User: The target is a carboxypeptidase-like regulatory domain-containing protein from Bacteroidales.

Target sequence: MKSIISIFITLFCVTNVYARKEIHLYGTVTDTTGAPLSFTDIVIQDCNLKIMADVNGKYDIKVKQRKKVWFLWSHYVPHKMRARKSGEYNVVLKEPKKE

Starting minibinder: MEEILRKLEKVSPKELSQEFQKAMRWVFKNVKSDEERKNFARKVIKVIAKKIEEGEKEAKTEEDYFKIDLLYLRLNQLEKYVNQ

This is the structural model for those sequences.
């Protein structure tokens, strides 16, 4: 009875802070030897904005929190991450094992 | 470098993205003169512009338009590089 009212107040306060937040992801994209992967394509979930790493494999993007982000380079295995916190994320892409 | 350019000119729009990335990496690893790199990039810009024109005439699927958008993005990055 009284606990139900407290639960509703708590839920109301939580929902008021769920506004979507943009976070800052940056870093470099390299192969397993540490060499930069120039022009890596960066695809963001539900976003028509298309981005790529620079000639030195460096990227700097703003992404809505919790969105998935894919890093794509040629035939290499794509890397996927979820945008959780702003910060530096150095991505390593790997060639497929065969063919 | 001329063989790389010829390959880029011949490949289908579907293959171009991967071949572009490989070509640019090779040039930056093996050509140390910044001016020669920029000259190569200027030639690639022309190739990509032609591929965009061809692709827009034949685009039908959402994937086709996505690949064309990537080509515009590559032009923008190459132009930034050439003009720095």
């Amino acid at each position: 009875m009284k606990s139900i009212i407290s639960i509703f107040i708590t839920l109301f306060c939580v929902t008021n802070v769920y506004a979507r937040k943009e976070i800052h992801l940056y870093g470099t994209v390299t192969d397993t030897t540490g060499a930069p992967l120039s022009f890596t394509d960066i695809v963001i979930q539900d976003c028509n904005l298309k981005i790529m790493a620079d000639v030195n494999g460096k990227y700097d993007i703003k992404v809505k929190q919790r969105k998935k982000v894919w890093f794509l380079w040629s035939h290499y295995v794509p890397h996927k991450m979820r945008a959780r916190k702003s910060g530096e994320y150095n991505v390593v892409l790997k060639e497929p094992k065969k063919e | 470098m001329e063989e790389i350019l010829r390959k880029l000119e011949k490949v289908s729009p579907k293959e171009l993205s991967q071949e572009f990335q490989k070509a640019m990496r090779w040039v930056f690893k093996n050509v140390k003169s910044d001016e020669e790199r920029k000259n190569f990039a200027r030639k690639v810009i022309k190739v990509i512009a032609k591929k965009i024109e061809e692709g827009e005439k034949e685009a039908k699927t959402e994937e086709d338009y996505f690949k064309i958008d990537l080509l515009y993005l590559r032009l923008n990055q190459l132009e930034k590089y050439v003009n720095q």

Reply: All structures and outcomes here are computed, not measured in experiments.

User: The first step mutates the binder with Gln18Tyr + Gln21Met + Asp69Asn + Leu78Ile. What happens?

Reply: Gln18 touches target Ser74, while Gln21 hydrogen-bonds to target Asp41 and the backbone of Phe39, Leu72 and Ser74. The other two contribute little contact. Computed binding falls sharply, with no reliable placement. Methionine cannot reproduce those bonds, a plausible cause.

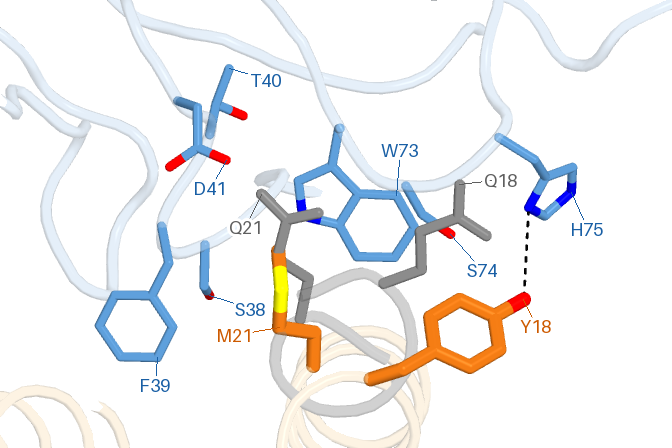
Gln21Met and Gln18Tyr near target Phe39, Asp41 and Ser74, with old side chains gray, new ones orange and target residues blue. In every panel, a dashed line is a polar contact in that particular model; only those that persist from model to model count as bonds in the text.

User: What about Gln18Leu + Lys22Gly + Phe66Tyr + Leu73Lys?

Reply: Gln18 meets target Ser74, Lys22 meets Trp73, and Phe66 and Leu73 meet Lys50. The variant is less likely to bind, by the model, and its placement is uncertain. Glycine may weaken helix 2, and the new lysine may repel target Lys50.

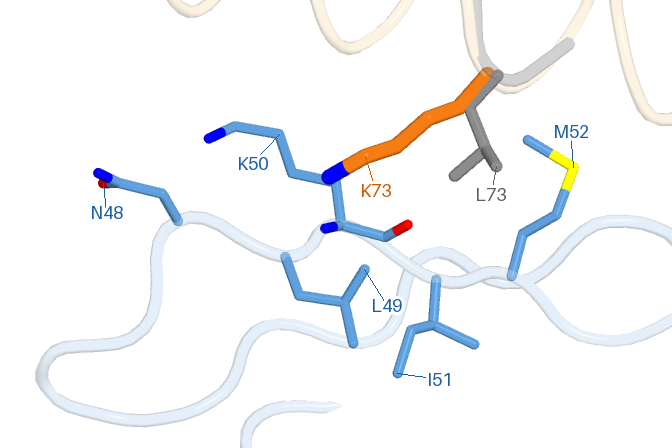
Leu73Lys, overlaid on the earlier pose, near target Lys50 and Met52.

User: Phe20Val + Leu70Met + Leu73Asn?

Reply: Phe20 rests on target Phe39, both leucines on Lys50, and Leu73 also on Met52. Computed binding holds about level. Those Phe39 and Lys50 contacts fade, but binder Arg25 gains a hydrogen bond to target Tyr76, perhaps compensating.

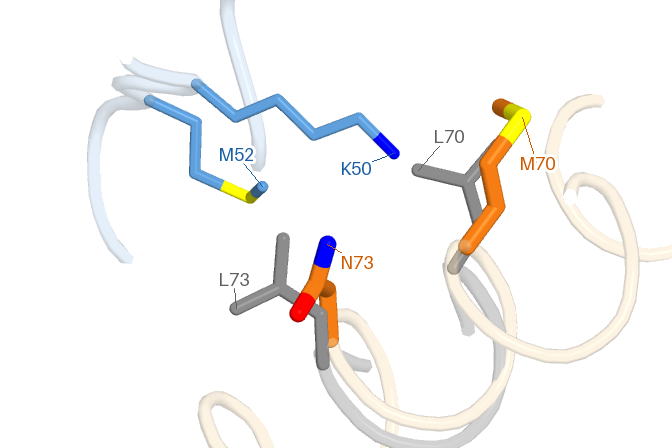
Leu73Asn and Leu70Met near target Lys50 and Met52, with the old binder superimposed.

User: Phe28Lys + Gln77Val?

Reply: Phe28 touches target Val55, and Gln77 touches Phe39 and Met52. Computed binding is essentially unchanged. Both replacements keep these contacts, and Lys28 also hydrogen-bonds to target Asn56, so this edge seems to tolerate a long polar side chain.

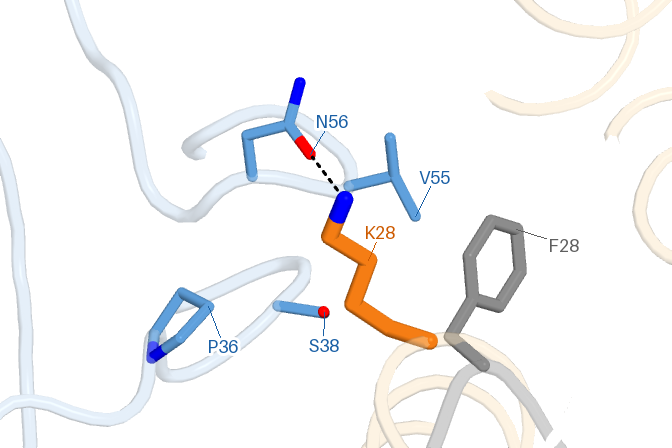
Phe28Lys near target Pro36, Val55 and Asn56.

User: Lys22Ile + Leu73Ala + Gln77Glu?

Reply: Lys22 lies against target Trp73, Leu73 against Lys50 and Met52, and Gln77 against Phe39 and Met52. Computed binding rises sharply, making this the best design so far. Ile22 covers target Trp73 and Ser74, Ala73 only grazes the surface, and Glu77 keeps glutamine's partners. Greasier packing and less crowding may both help, though no mutation is tested alone.

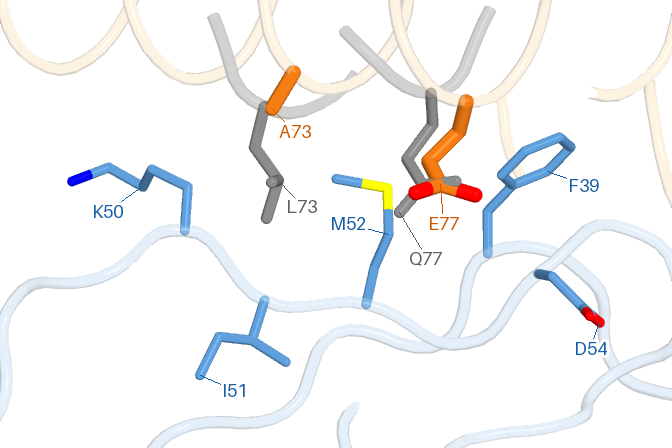
Gln77Glu and Leu73Ala near target Phe39, Lys50 and Met52.

User: From there, Arg25Lys + Arg74Gln?

Reply: Arg25 forms a salt bridge with target Asp31 and a hydrogen bond with Tyr76, while Arg74 pairs with Asp41. Computed binding hardly moves. Lys25 keeps its salt bridge, whereas Gln74 only touches target Met52, suggesting that the Asp41 pairing is dispensable.

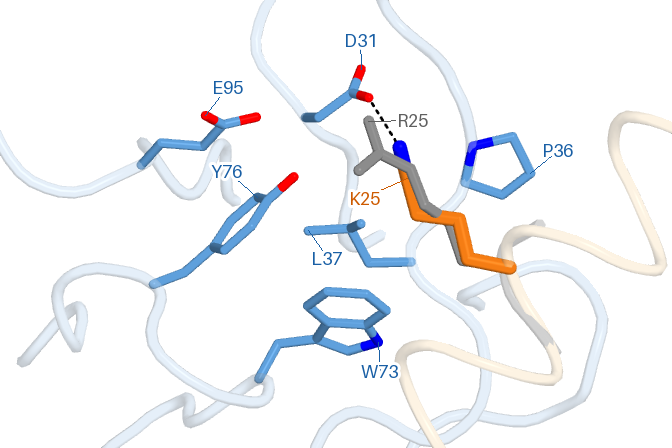
Arg25Lys near target Asp31, Trp73 and Tyr76.

User: Ser17Tyr + Gln18Arg + Arg74Ile?

Reply: Ser17 brushes target Asp41, Gln18 touches Ser74, and Arg74 contacts Asp41 and Met52. By the model, this variant is far less likely to bind. No dependable pose emerges to explain why, though the bulky tyrosine could crowd the interface.

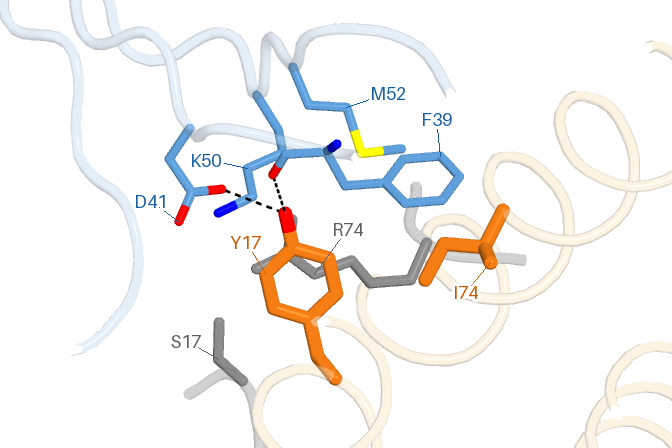
Ser17Tyr and Arg74Ile near target Asp41 and Met52.

User: Glu58Lys + Tyr81Phe?

Reply: Glu58, on helix 3, has no lasting target contact, and Tyr81 sits on target Val55. Computed binding goes up, and both mutations carry forward. Phe81 still meets that valine and Lys58 stays clear. Dropping a hydroxyl beside a nonpolar partner may help, but the contacts don't settle it.

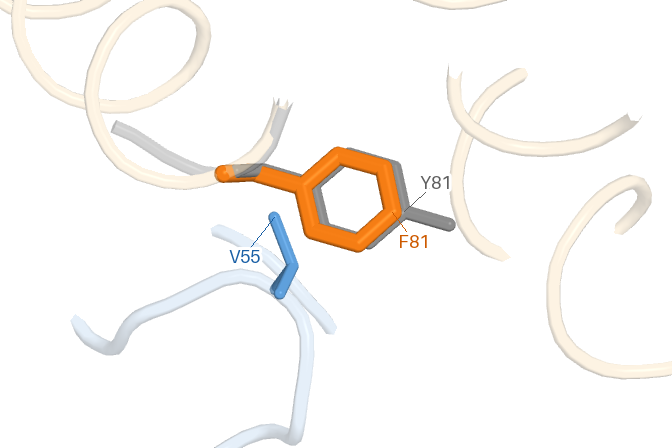
Tyr81Phe beside target Val55.

User: Arg25Pro + Phe28Arg?

Reply: Arg25 contacts target Asp31, Leu37, Trp73 and Tyr76, and Phe28 contacts Val55. Computed binding drops steeply. Arg28 trades Val55 for Pro36 and Asn56 on the target, while Pro25 loses arginine's polar bonds and probably distorts helix 2.

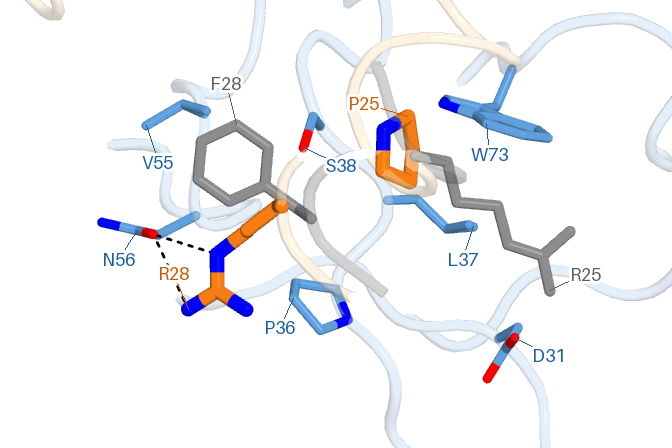
Arg25Pro and Phe28Arg near target Asp31, Asn56 and Trp73.

User: Gln18Pro + Ala73Leu?

Reply: Gln18 touches target Ser74, and Ala73 skims Lys50 and Met52. Binding becomes much less likely, by the model. Leu73 presses on target Lys50, Ile51 and Met52, and binder Arg74 loses a hydrogen bond to the target's Phe39 backbone. Crowding or proline's helix disruption could be responsible.

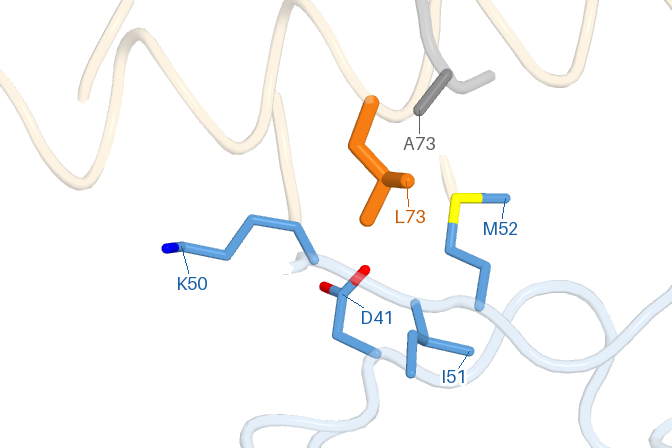
Ala73Leu near target Lys50, Ile51 and Met52.

User: Gln21Leu + Glu77Leu?

Reply: Gln21 hydrogen-bonds to the target's backbone and Asp41, while Glu77 touches Phe39, Met52 and Asp54. Computed binding goes down. Leu77 keeps the same neighbors, but Leu21 offers only packing, probably leaving the target's polar groups unsatisfied.

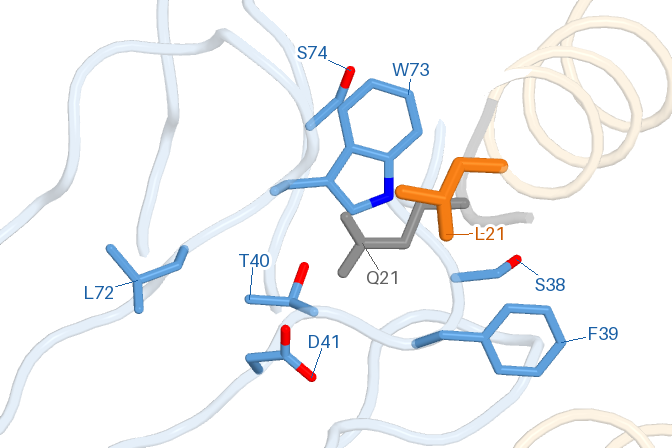
Gln21Leu near target Phe39, Asp41, Leu72 and Ser74.

User: Arg25Phe + Ala73Val?

Reply: Arg25 bonds to target Asp31 and Tyr76, and Ala73 lightly meets Lys50 and Met52. A large fall in computed binding follows. Phe25 packs without those bonds, Val73 contacts target Met52, and binder Gln21 loses its bonds to target Asp41 and Leu72. The added bulk may shift the helices.

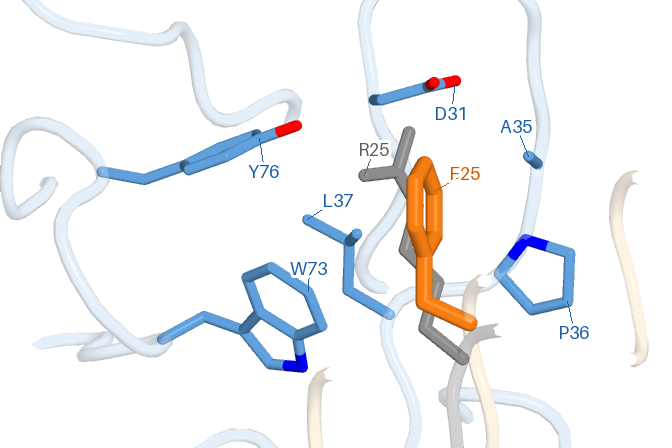
Arg25Phe near target Asp31, Trp73 and Tyr76.

User: Met24Phe + Arg74Lys?

Reply: Met24 rests on target Phe39, and Arg74 bonds to that residue's backbone and to Asp41. The pair is less likely to bind, by the model. Phe24 stays on target Phe39, while Lys74 touches only Met52. Since glutamine at 74 was tolerated without the salt bridge, the stiffer ring at 24 may be the problem.

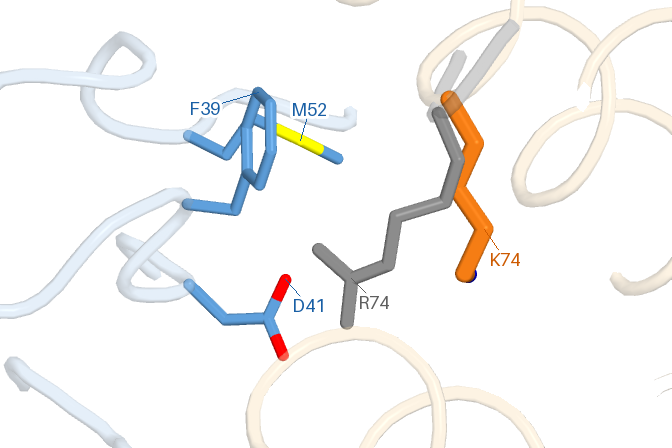
Arg74Lys near target Phe39, Asp41 and Met52.

User: Glu53Arg + Gly55Ala + Lys67Trp + Arg74Ala?

Reply: Only Arg74 steadily contacts the target, at Phe39, Asp41 and Met52. Computed binding rises, so this becomes the best design so far. Ala74 keeps just Met52, and binder Arg25 loses its salt bridge. However, binder Gln18 gains a backbone hydrogen bond with target Ser74, Phe20 reaches target Met52, and Phe28 reaches target Phe39. A small residue at 74 may allow closer seating, or Ala55 may steady helix 3.

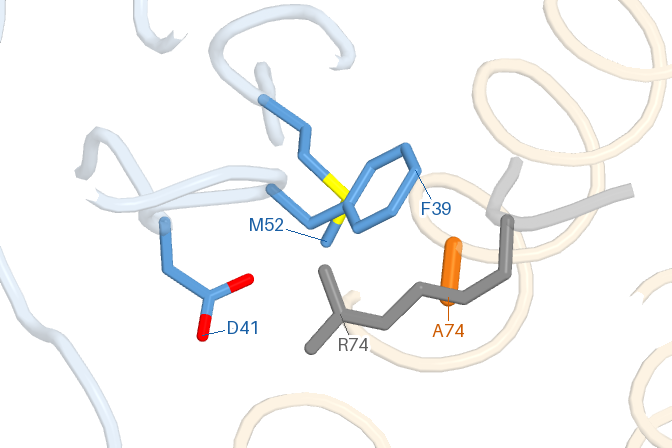
Arg74Ala near target Phe39, Asp41 and Met52.

User: On that design, Arg25Glu + Ala74Ile + Phe81Lys?

Reply: Arg25 contacts target Trp73 and Tyr76, Ala74 contacts Met52, and Phe81 contacts Val55. Computed binding plunges, leaving no trustworthy pose. Glutamate may repel nearby target Asp31, isoleucine may crowd Met52, and lysine is less suited to covering valine.

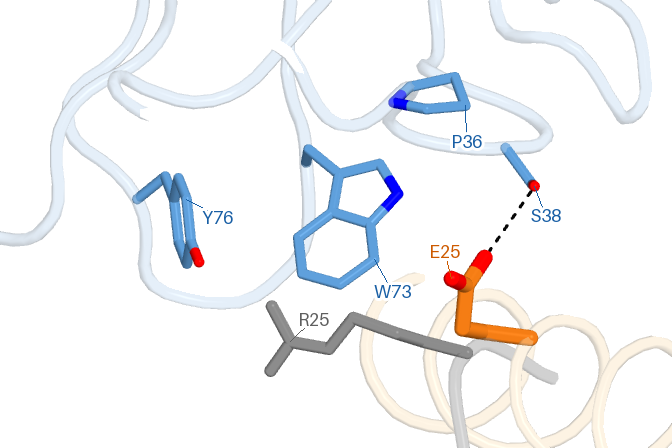
Arg25Glu near target Trp73 and Tyr76.

User: Phe28Tyr + Leu70Met?

Reply: Phe28 spans target Ser38, Phe39 and Val55, while Leu70 meets Asp41 and Lys50. By the model, binding is far less likely. Met70 keeps both partners, but Tyr28 retains only Val55, and binder Gln18 loses its hydrogen bond. The hydroxyl may fit poorly in this arrangement.

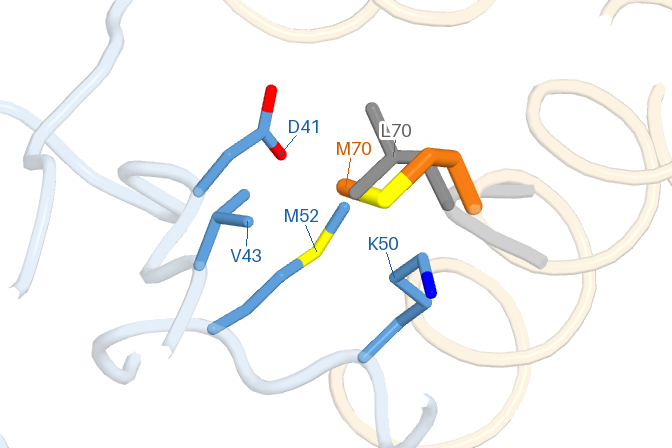
Leu70Met near target Asp41 and Lys50.

User: Arg25Gln + Glu77Asp + Leu78Met?

Reply: Arg25 hydrogen-bonds to target Tyr76, Glu77 touches Phe39 and Met52, and Leu78 touches Phe39. Computed binding goes down markedly. Met78 keeps its contact, but Gln25 misses Tyr76 and Asp77 misses Met52, probably because both are shorter.

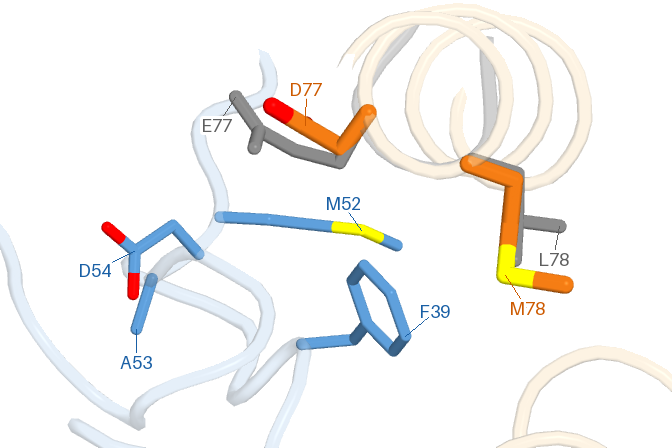
Glu77Asp and Leu78Met near target Phe39 and Met52.

User: Phe66Tyr + Ala74Val?

Reply: Phe66 lies on target Val43 and Lys50, and Ala74 on Met52. The loss in computed binding is large. Tyr66 only grazes Lys50, Val74 adds target Phe39, and binder Gln21 loses its bond to target Asp41. The branched valine may wedge the surfaces apart.

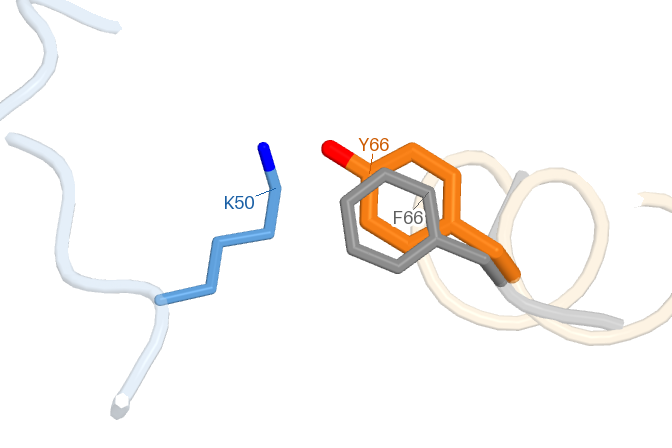
Phe66Tyr near target Lys50, with the old binder superimposed.

User: Gln18Val + Phe28Met + Phe66Leu + Asp69Asn?

Reply: Gln18 bonds to target Ser74, Phe28 covers Ser38, Phe39 and Val55, and Phe66 and Asp69 share Lys50. This variant is much less likely to bind, by the model. Val18 loses the hydrogen bond, Met28 keeps only Val55, and Leu66 and Asn69 scarcely reach Lys50. These losses probably add up.

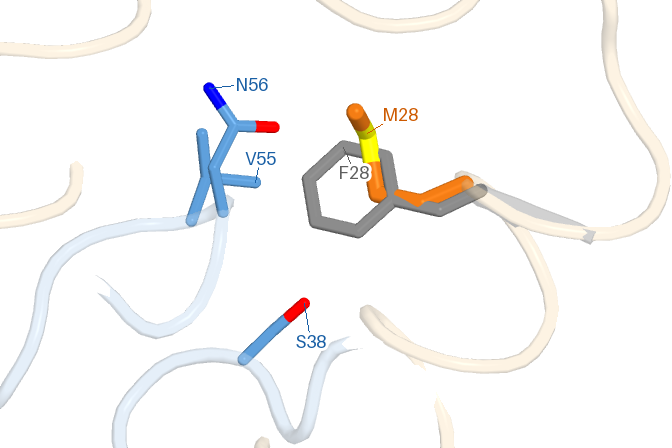
Phe28Met near target Ser38 and Val55, with the old binder superimposed.

User: Which design is best overall?

Reply: It combines Lys22Ile + Leu73Ala + Gln77Glu, then Glu58Lys + Tyr81Phe, then Glu53Arg + Gly55Ala + Lys67Trp + Arg74Ala. Its computed binding is far above the start's, with a confidently predicted interface.

Final sequence: MEEILRKLEKVSPKELSQEFQIAMRWVFKNVKSDEERKNFARKVIKVIAKKIREAEKKAKTEEDYFWIDLLYAALNELEKFVNQ

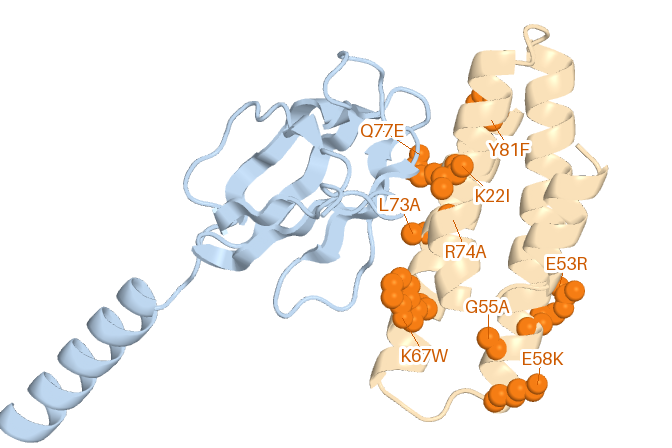
The final complex, with the target pale blue, the binder pale orange and changed side chains as orange spheres.

User: What does this target want from a binder?

Reply: The predictions favor two helices surrounding target Phe39 and Met52. On binder helix 2, they favor Gln21 for hydrogen bonds to the target's backbone and Asp41, Gln18 beside target Ser74, and Ile22 and a long, positive residue at 25 against target Trp73. Phe20, Met24 and Phe28 provide nonpolar cover for target Phe39.

On helix 4, they favor alanines at 73 and 74, Glu77 long enough to reach target Met52, Phe66 against target Val43 and Lys50, and Phe81 on target Val55.

Variants fare worse with prolines in helix 2, nonpolar residues at 21, tyrosine at 28 or 66, or branched side chains replacing those two alanines. Because mutations come in groups, each individual preference remains an inference.